The target was an ankyrin repeat protein with this sequence: MDEALSFAAYFGNIEIVKHMVSLGASPRHNFCECLKSAAIKNTPENTATFSYLLSLGAKPTAAELRDYHRYVTTPLFWASGCGNLDIVKMCIEQGCDIAFENHDALGEAGKNDQVEVLEYFATEILPLEYLEEFGIYAGHPFRLGHQSRNWWEKNKDTIIQRRKTIALYDSIQSTCQEKTVSKPRLKI

The starting design was a 64-residue minibinder: MKFIIRALIKWTKKVIERNSELSDQLNEALDKLQKKEEEDDDDDEEDDKVLEKIFIVVLPIETQ

Computed backbone of the complex, before any changes:
Amino acid sequence: MDEALSFAAYFGNIEIVKHMVSLGASPRHNFCECLKSAAIKNTPENTATFSYLLSLGAKPTAAELRDYHRYVTTPLFWASGCGNLDIVKMCIEQGCDIAFENHDALGEAGKNDQVEVLEYFATEILPLEYLEEFGIYAGHPFRLGHQSRNWWEKNKDTIIQRRKTIALYDSIQSTCQEKTVSKPRLKI
Amino acid sequence: MKFIIRALIKWTKKVIERNSELSDQLNEALDKLQKKEEEDDDDDEEDDKVLEKIFIVVLPIETQ
């Protein structure tokens, strides 16, 4: 029952997924393995299946708790590798850790030339200090694909400078708001 | 990718073994797909469609 749910999720066959759930298959079985299965392919059907399983209470963070003494792959890792940015975003929104297993999701996207995912990670998700020190390349056991490397080398200075500028602006804006928040009513 | 296909083939063969009446033709098809997977052939969208059709046929056996 639970294995068949994961296979249905791999195919993105949401009607069979719904049928298996109606028969008592658990979306949470084996650290939400069905989410990992749905994340392996970059199709609209797999994206819809992943989203449906989330609505049933499956958590992509559950895979991060599995087998504390072994290397573990996660839905974020597989979605990053296959380039399903929608599933990547859903994983991040659900609290998946981009640093998990030495940033293996970043490495898998880089290895497979998933430039759209790399851009999302570099512009929105990776801590700026990490990005400055390691980029999308350094510290990872996997090498970048040719398109990933060319994209990063062309865009890295612009991306980093833009992120530094945004961080500075946010710091200034926060300071100005703290000053203005202390004037509720003008001296009346 | 190859690990989930390998797991599916193994699972399907186990289900088929319990129901010998379907076994010969489906096992032959599964053996051909397993051989393609072991030879590191590029995943074929058509192979996934064949695997899904087999999965759909076999699924009622497991859900009983």

All structures and binding outcomes described here are computed predictions, with no measured affinities behind them.

The site was a mostly helical, largely hydrophobic surface near the target's N terminus. The binder's first helix laid Phe3, Ile4, Ala7, Leu8 and Trp11 across a patch that included the target's Phe7, Tyr10, Phe11 and Ile40. From its third helix, Leu51, Phe55, Ile56, Leu59 and Thr63 covered a stretch running from the target's Phe11 through Ile16 and Met20 to Leu23. Two acidic binder residues added polar contacts, Asp48 with the target's Tyr10 and Lys41, and Glu52 with its Asn13. This design was the first running best, and each step was built on, and compared with, the running best of the moment.

The first step swapped in Trp11Phe/Asp48Glu/Glu52Lys, and the result was predicted to be a weaker binder. Trp11 had rested against the target's Glu3 and Phe7. Asp48 had formed a hydrogen bond to Tyr10 and a salt bridge with Lys41, while Glu52 had lain against Phe11 and hydrogen-bonded to Asn13. The variant could not be placed reliably on the target, so its new contacts were unknown. A smaller ring, a longer acid and a reversed charge could each have done harm, and the step did not separate them.

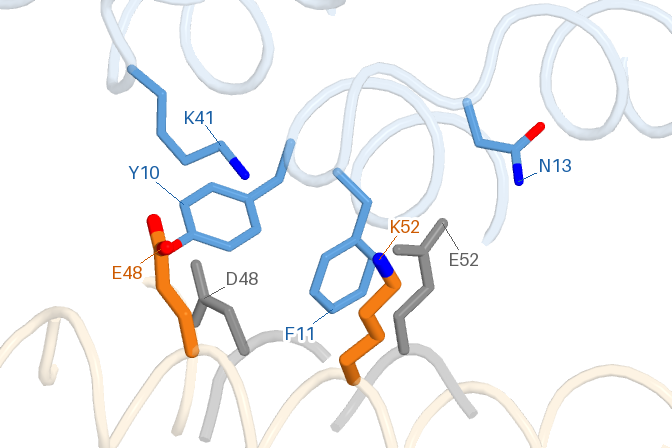
Asp48Glu and Glu52Lys are shown near the target's Tyr10, Phe11, Asn13 and Lys41, with old side chains gray, new ones orange and target residues blue. Dashes in these pictures mark polar contacts in a single prediction; a bond that most other predictions lack is treated as absent in the text.

Bearing the Phe3Tyr substitution, the binder was predicted to bind with essentially unchanged strength. Phe3 had touched the target's Ile40 and Trp78, and tyrosine kept those partners while also reaching Lys36. Tyrosine is phenylalanine with an added hydroxyl, so the shared ring probably did the same work in both. The extra contact brought no clear gain, and Phe3 stayed.

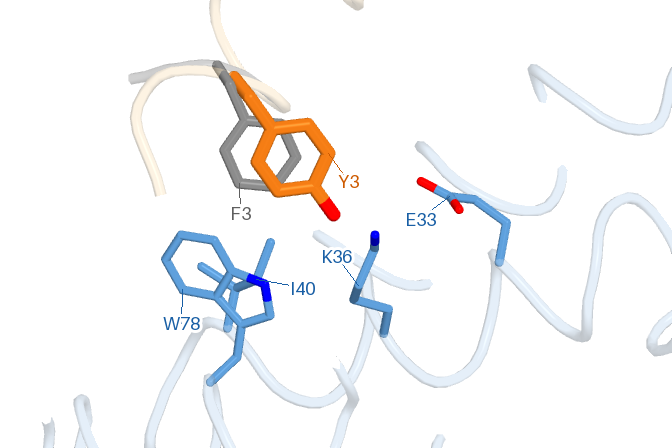
Phe3Tyr is shown with the target's Glu33, Lys36, Ile40 and Trp78.

When Leu59Gln was introduced, what we saw was looser predicted binding. Leu59 had sat against the target's Met20, a pairing of nonpolar side chains, and the glutamine variant yielded no trustworthy model of the complex. Because this substitution came alone, the loss belonged to position 59. An amide gives up hydrogen bonds to water when it is buried, and a methionine offers little in return, which suggested that this spot wanted a hydrophobic residue.

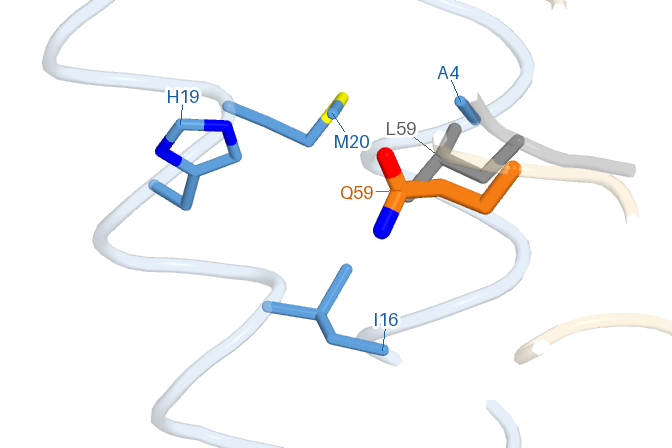
Leu59Gln is shown among the target's Ala4, Ile16, His19 and Met20.

When Ala7Met/Glu52Leu was applied to the binder, computed binding went down. The binder's Ala7 had made a small contact with the target's Phe7, and methionine asked for more room there. Leucine at position 52 could in principle still cover the target's Phe11, but it could not hydrogen-bond to Asn13 as glutamate had. With the variant's position on the target uncertain, neither substitution could be singled out.

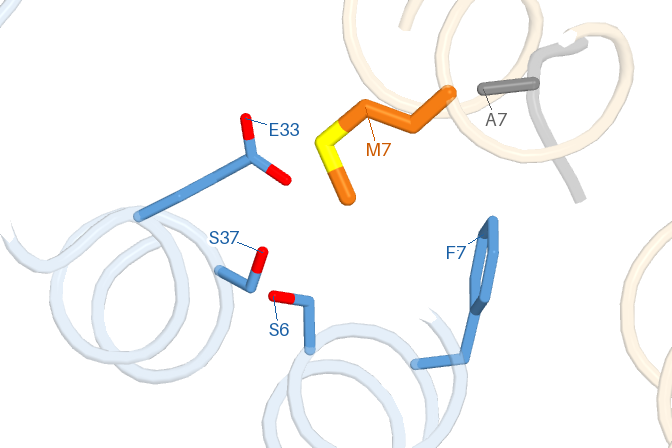
Ala7Met is shown beside the target's Ser6, Phe7, Glu33 and Ser37.

Carrying Leu8Arg/Glu62Asp, the binder was expected to attach less firmly. Leu8 had nestled against the target's Phe7 and Phe11, whereas Glu62 had only grazed its Met1. No dependable binding arrangement emerged for the variant. Putting a long, charged side chain in place of a leucine on that aromatic patch seemed the likelier cause, although shortening the acid at position 62 was not tested separately.

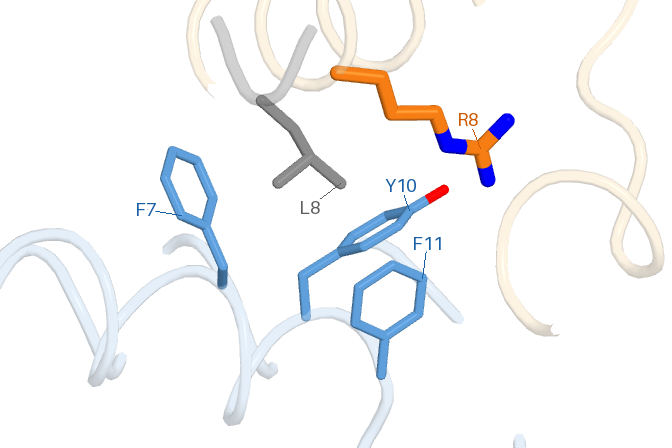
Leu8Arg is shown near the target's Phe7, Tyr10 and Phe11, with the variant laid onto the earlier design's pose.

With Met1Ser/Glu52Lys/Thr63Gln swapped in, the design ended up a weaker binder in the prediction. The binder's Met1 had only brushed the target's Ile40 and Trp78, but Thr63 had leaned on Met20 and Leu23, and Glu52 had engaged Phe11 and Asn13. The variant again lacked a credible placement. Glutamine brought a larger polar group to a greasy surface, and lysine removed a hydrogen-bond acceptor, so there was more than one plausible reason for the loss.

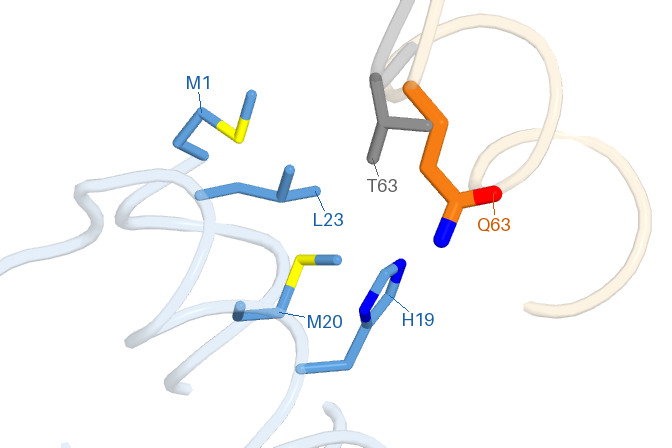
Thr63Gln is shown with the target's Met1, His19, Met20 and Leu23.

Bearing Met1Gln alone, the binder held the target with about the same computed strength. Where methionine had made only glancing contact with the target's Ile40 and Trp78, glutamine settled against Ile40. Methionine and glutamine differ considerably in polarity, so the tie suggested that this terminal residue contributed little. The running best kept Met1.

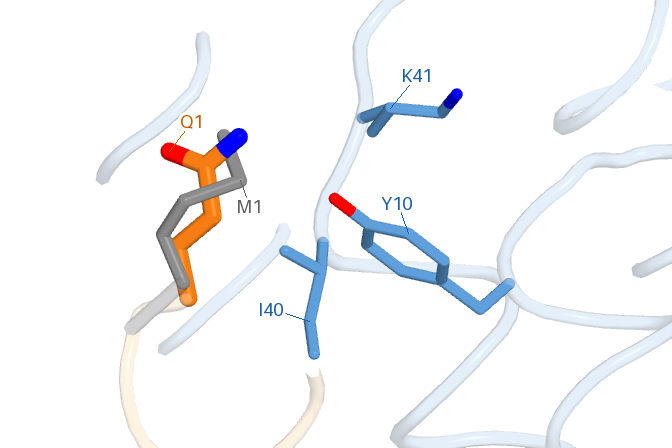
Met1Gln is shown near the target's Tyr10, Ile40 and Lys41.

Introducing Ala7Arg/Leu51Phe/Thr63Leu gave tighter predicted binding. Arg7 kept alanine's contact with the target's Phe7 and added a salt bridge to Glu33. Arginine plausibly suited the spot because its hydrocarbon stem could lie along a ring while its charged tip reached an acid. Phe51 met the target's Phe11, as leucine had, and Leu63 presented a wholly nonpolar side chain to the same Met20 and Leu23 that threonine had touched. Elsewhere, the binder's Lys2 gained a hydrogen bond to the target's Tyr10, and Ile5 came to rest against that ring. The credit could not be divided among the three substitutions, and all were carried into the new running best.

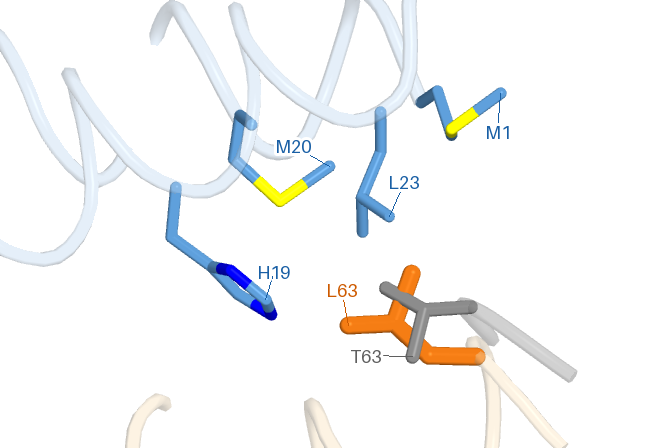
Thr63Leu is shown with the target's Met1, His19, Met20 and Leu23.

When Glu52Lys was applied by itself, predicted binding went down sharply. Glu52 had been lying against the target's Phe11 and hydrogen-bonding to Asn13, and with lysine there the binder found no convincing way to sit on the target. Lysine has a long nonpolar stem too, but its positively charged tip cannot accept a hydrogen bond, so the loss probably arose at the end of the side chain. This result made position 52 a reasonable suspect in the earlier combinations that changed it, without clearing the other substitutions in them.

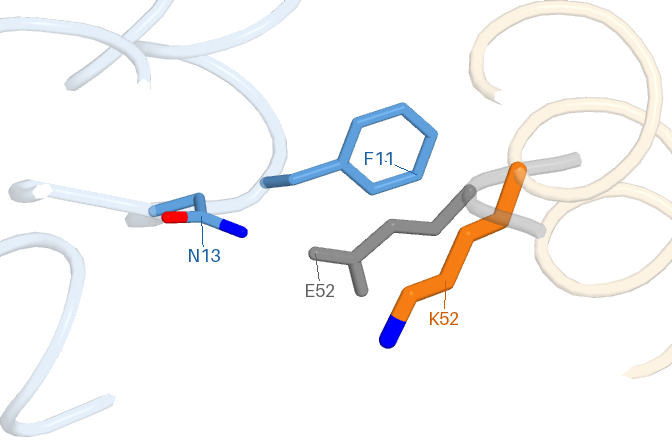
Glu52Lys is shown beside the target's Phe11 and Asn13.

Carrying Ile5Ser/Trp11Val/Glu52Asn, the binder was predicted to attach far less firmly. Ile5 had touched the target's Tyr10, Trp11 had covered Glu3 and Phe7, and Glu52 had spanned Phe11 and Asn13. The new contacts could not be read because the modelled complex was too uncertain. Serine and valine offered much less nonpolar surface than the residues they replaced, and asparagine, though able to hydrogen-bond, is shorter than glutamate and uncharged. Any of these losses might have mattered.

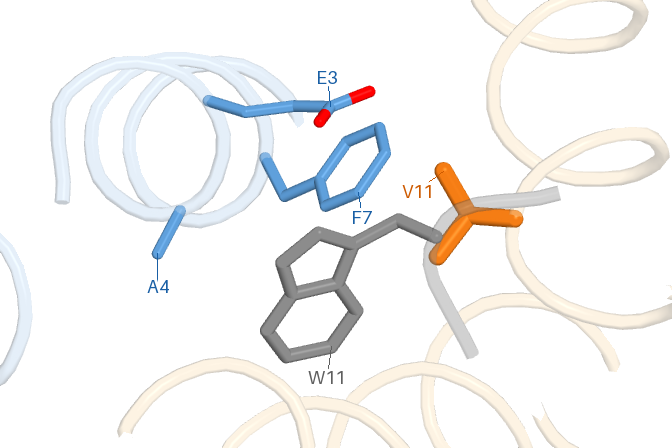
Trp11Val is shown near the target's Glu3, Ala4 and Phe7.

Swapping in Arg7Leu/Phe51Ile/Leu63Phe produced what was computed to be a much weaker binder, with no reliable placement on the target. Leucine at position 7 could not reproduce arginine's salt bridge to the target's Glu33. Isoleucine, which branches close to the backbone, replaced the ring that had met Phe11, and phenylalanine brought a bulkier, stiffer group to Met20 and Leu23. The individual effects were unresolved, but all three new residues were hydrophobic, so greasiness alone was evidently not enough.

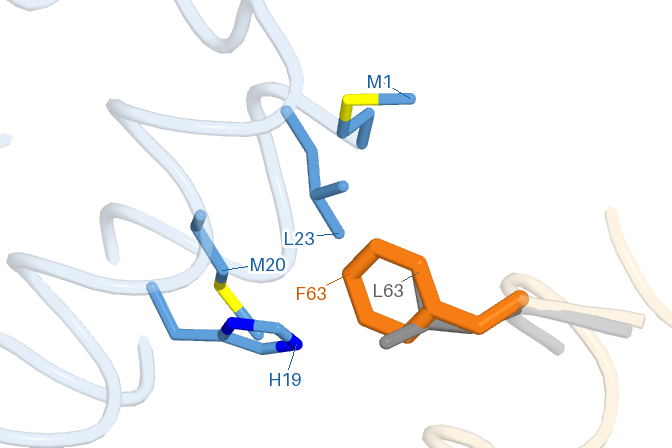
Leu63Phe is shown among the target's Met1, His19, Met20 and Leu23.

Bearing Phe3Tyr, this time on the design containing Arg7, the binder was predicted to bind about as strongly as the running best. Tyrosine preserved phenylalanine's contacts with the target's Ile40 and Trp78, and the binder's Arg7 picked up a further salt bridge, to Glu3. As before, an additional contact in the model did not translate into a clear gain, and Phe3 was retained.

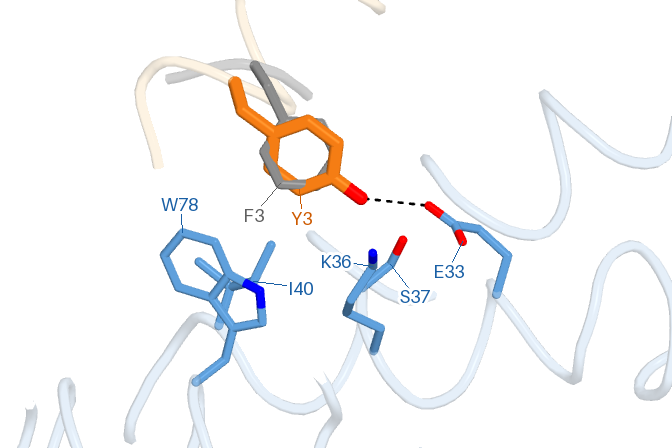
Phe3Tyr is shown with the target's Glu33, Lys36, Ser37, Ile40 and Trp78.

When Ser20Pro/Val57Leu was introduced, what we saw was much tighter predicted binding. Neither binder position made lasting contact with the target, before or after. The binder's Ile5 even lost its contact with the target's Tyr10, and Leu8 lost its contact with Phe11, so the interface did not explain the gain. Position 20 lay in a loop, which proline might have stiffened, and position 57 lay in the third helix, where leucine is generally a better helix former than valine. Better support for the binder's own fold was therefore one possible reading. Both substitutions entered the running best, their separate effects unknown.

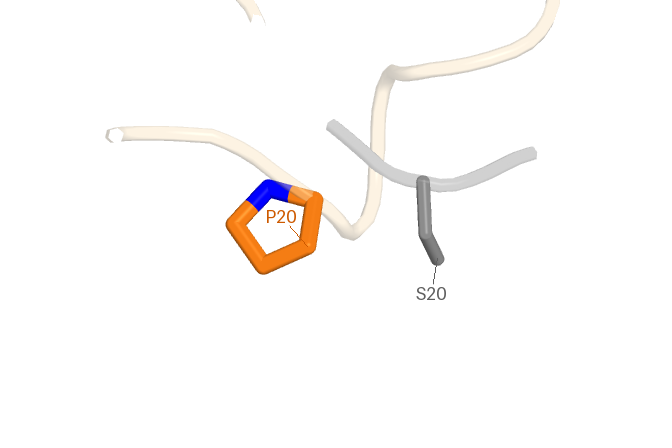
Ser20Pro is shown with no target residue close enough to be drawn.

When Ile4Met was applied, computed binding stayed roughly flat. In the running best, the binder's Ile4 now touched only the target's Tyr10, whereas the longer, more flexible methionine reached Phe7 and Ile40 as well. The wider reach may have been offset by the cost of fixing a flexible side chain in place. Either hydrophobic residue appeared to serve, and Ile4 remained.

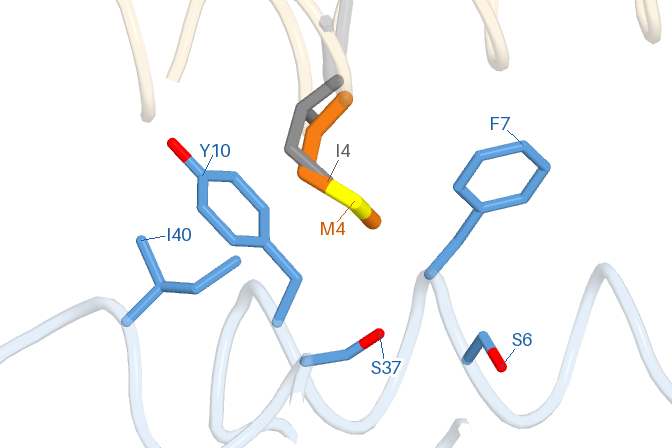
Ile4Met is shown among the target's Ser6, Phe7, Tyr10, Ser37 and Ile40.

Carrying Phe3Ile/Arg7Lys/Asp48Trp, the binder was expected to attach less firmly. Ile3 only skimmed the target's Trp78 and gave up the contact that phenylalanine had made with Ile40. Trp48 still lay against Tyr10, but lost aspartate's hydrogen bond to that residue and its salt bridge with Lys41. Lys7, by contrast, preserved arginine's contacts with Phe7 and Glu33, and the binder's Lys14 gained a salt bridge to Glu3. The lost contacts pointed toward positions 3 and 48, though neither substitution was tested alone.

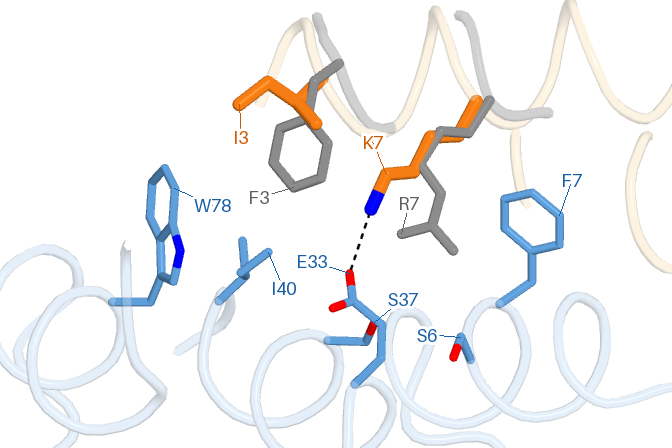
Arg7Lys and Phe3Ile are shown with the target's Ser6, Phe7, Glu33, Ser37, Ile40 and Trp78.

With Phe51Met swapped in, the design ended up a stronger binder in the prediction. Both side chains lay against the target's Phe11, so the gain came without a change of partner. Methionine is unbranched and flexible, and its sulfur interacts well with aromatic rings, so it may have fitted Phe11 more comfortably than a rigid ring did. The substitution was kept, and it was a reminder that Phe51, adopted earlier as part of a group, had never been shown to help by itself.

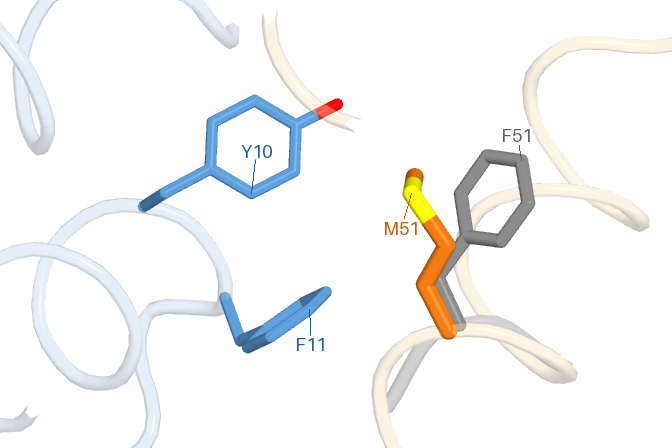
Phe51Met is shown beside the target's Tyr10 and Phe11.

That design was the best overall. It differed from the start by Ala7Arg/Ser20Pro/Leu51Met/Val57Leu/Thr63Leu, was predicted to bind far more strongly, and had a confidently modelled interface.

Its sequence was: MKFIIRRLIKWTKKVIERNPELSDQLNEALDKLQKKEEEDDDDDEEDDKVMEKIFILVLPIELQ

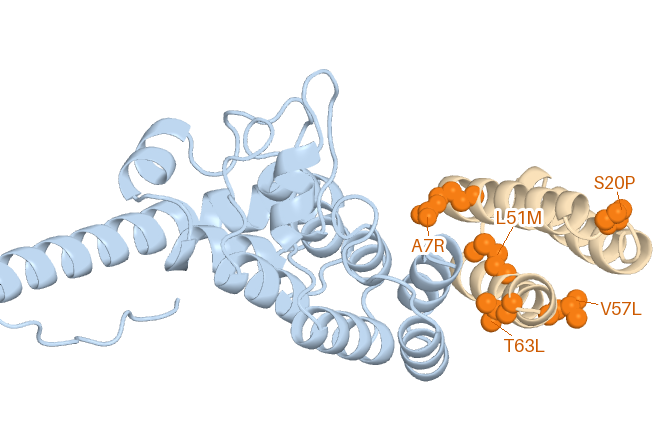
The whole final complex is shown with the target pale blue, the binder pale orange and the side chains that differ from the start as orange spheres.

Taken together, the predictions favored a binder that covered the target's hydrophobic surface with well-fitting nonpolar side chains. In the final model, the binder's Phe55 lay against the target's Ala4, Phe7, Ala8, Phe11 and Ile16, although it was never varied. Leu8 and Trp11 also covered the target's Phe7, Ile56 met Ile16, and Leu59 and Leu63 extended the contact to Met20 and Leu23. Single substitutions supported leucine over glutamine at position 59 and methionine over phenylalanine at 51. Position 3 accepted phenylalanine or tyrosine near the target's Ile40, position 4 accepted isoleucine or methionine, and position 1 tolerated a polar residue.

Around that surface, the predictions favored charged residues with suitable partners. The best evidence was for the binder's Glu52, facing the target's Phe11 and Asn13. Asp48, paired with Tyr10 and Lys41, and Arg7, which finally bridged to both Glu3 and Glu33, had support only from their contacts and from combined substitutions. Pro20 and Leu57 were favored as a pair despite making no lasting target contact. The clearest things to avoid were lysine at position 52 and a polar amide at 59, with more tentative warnings against a charge at 8, a smaller side chain at 3 or 11, and loss of the acid at 48.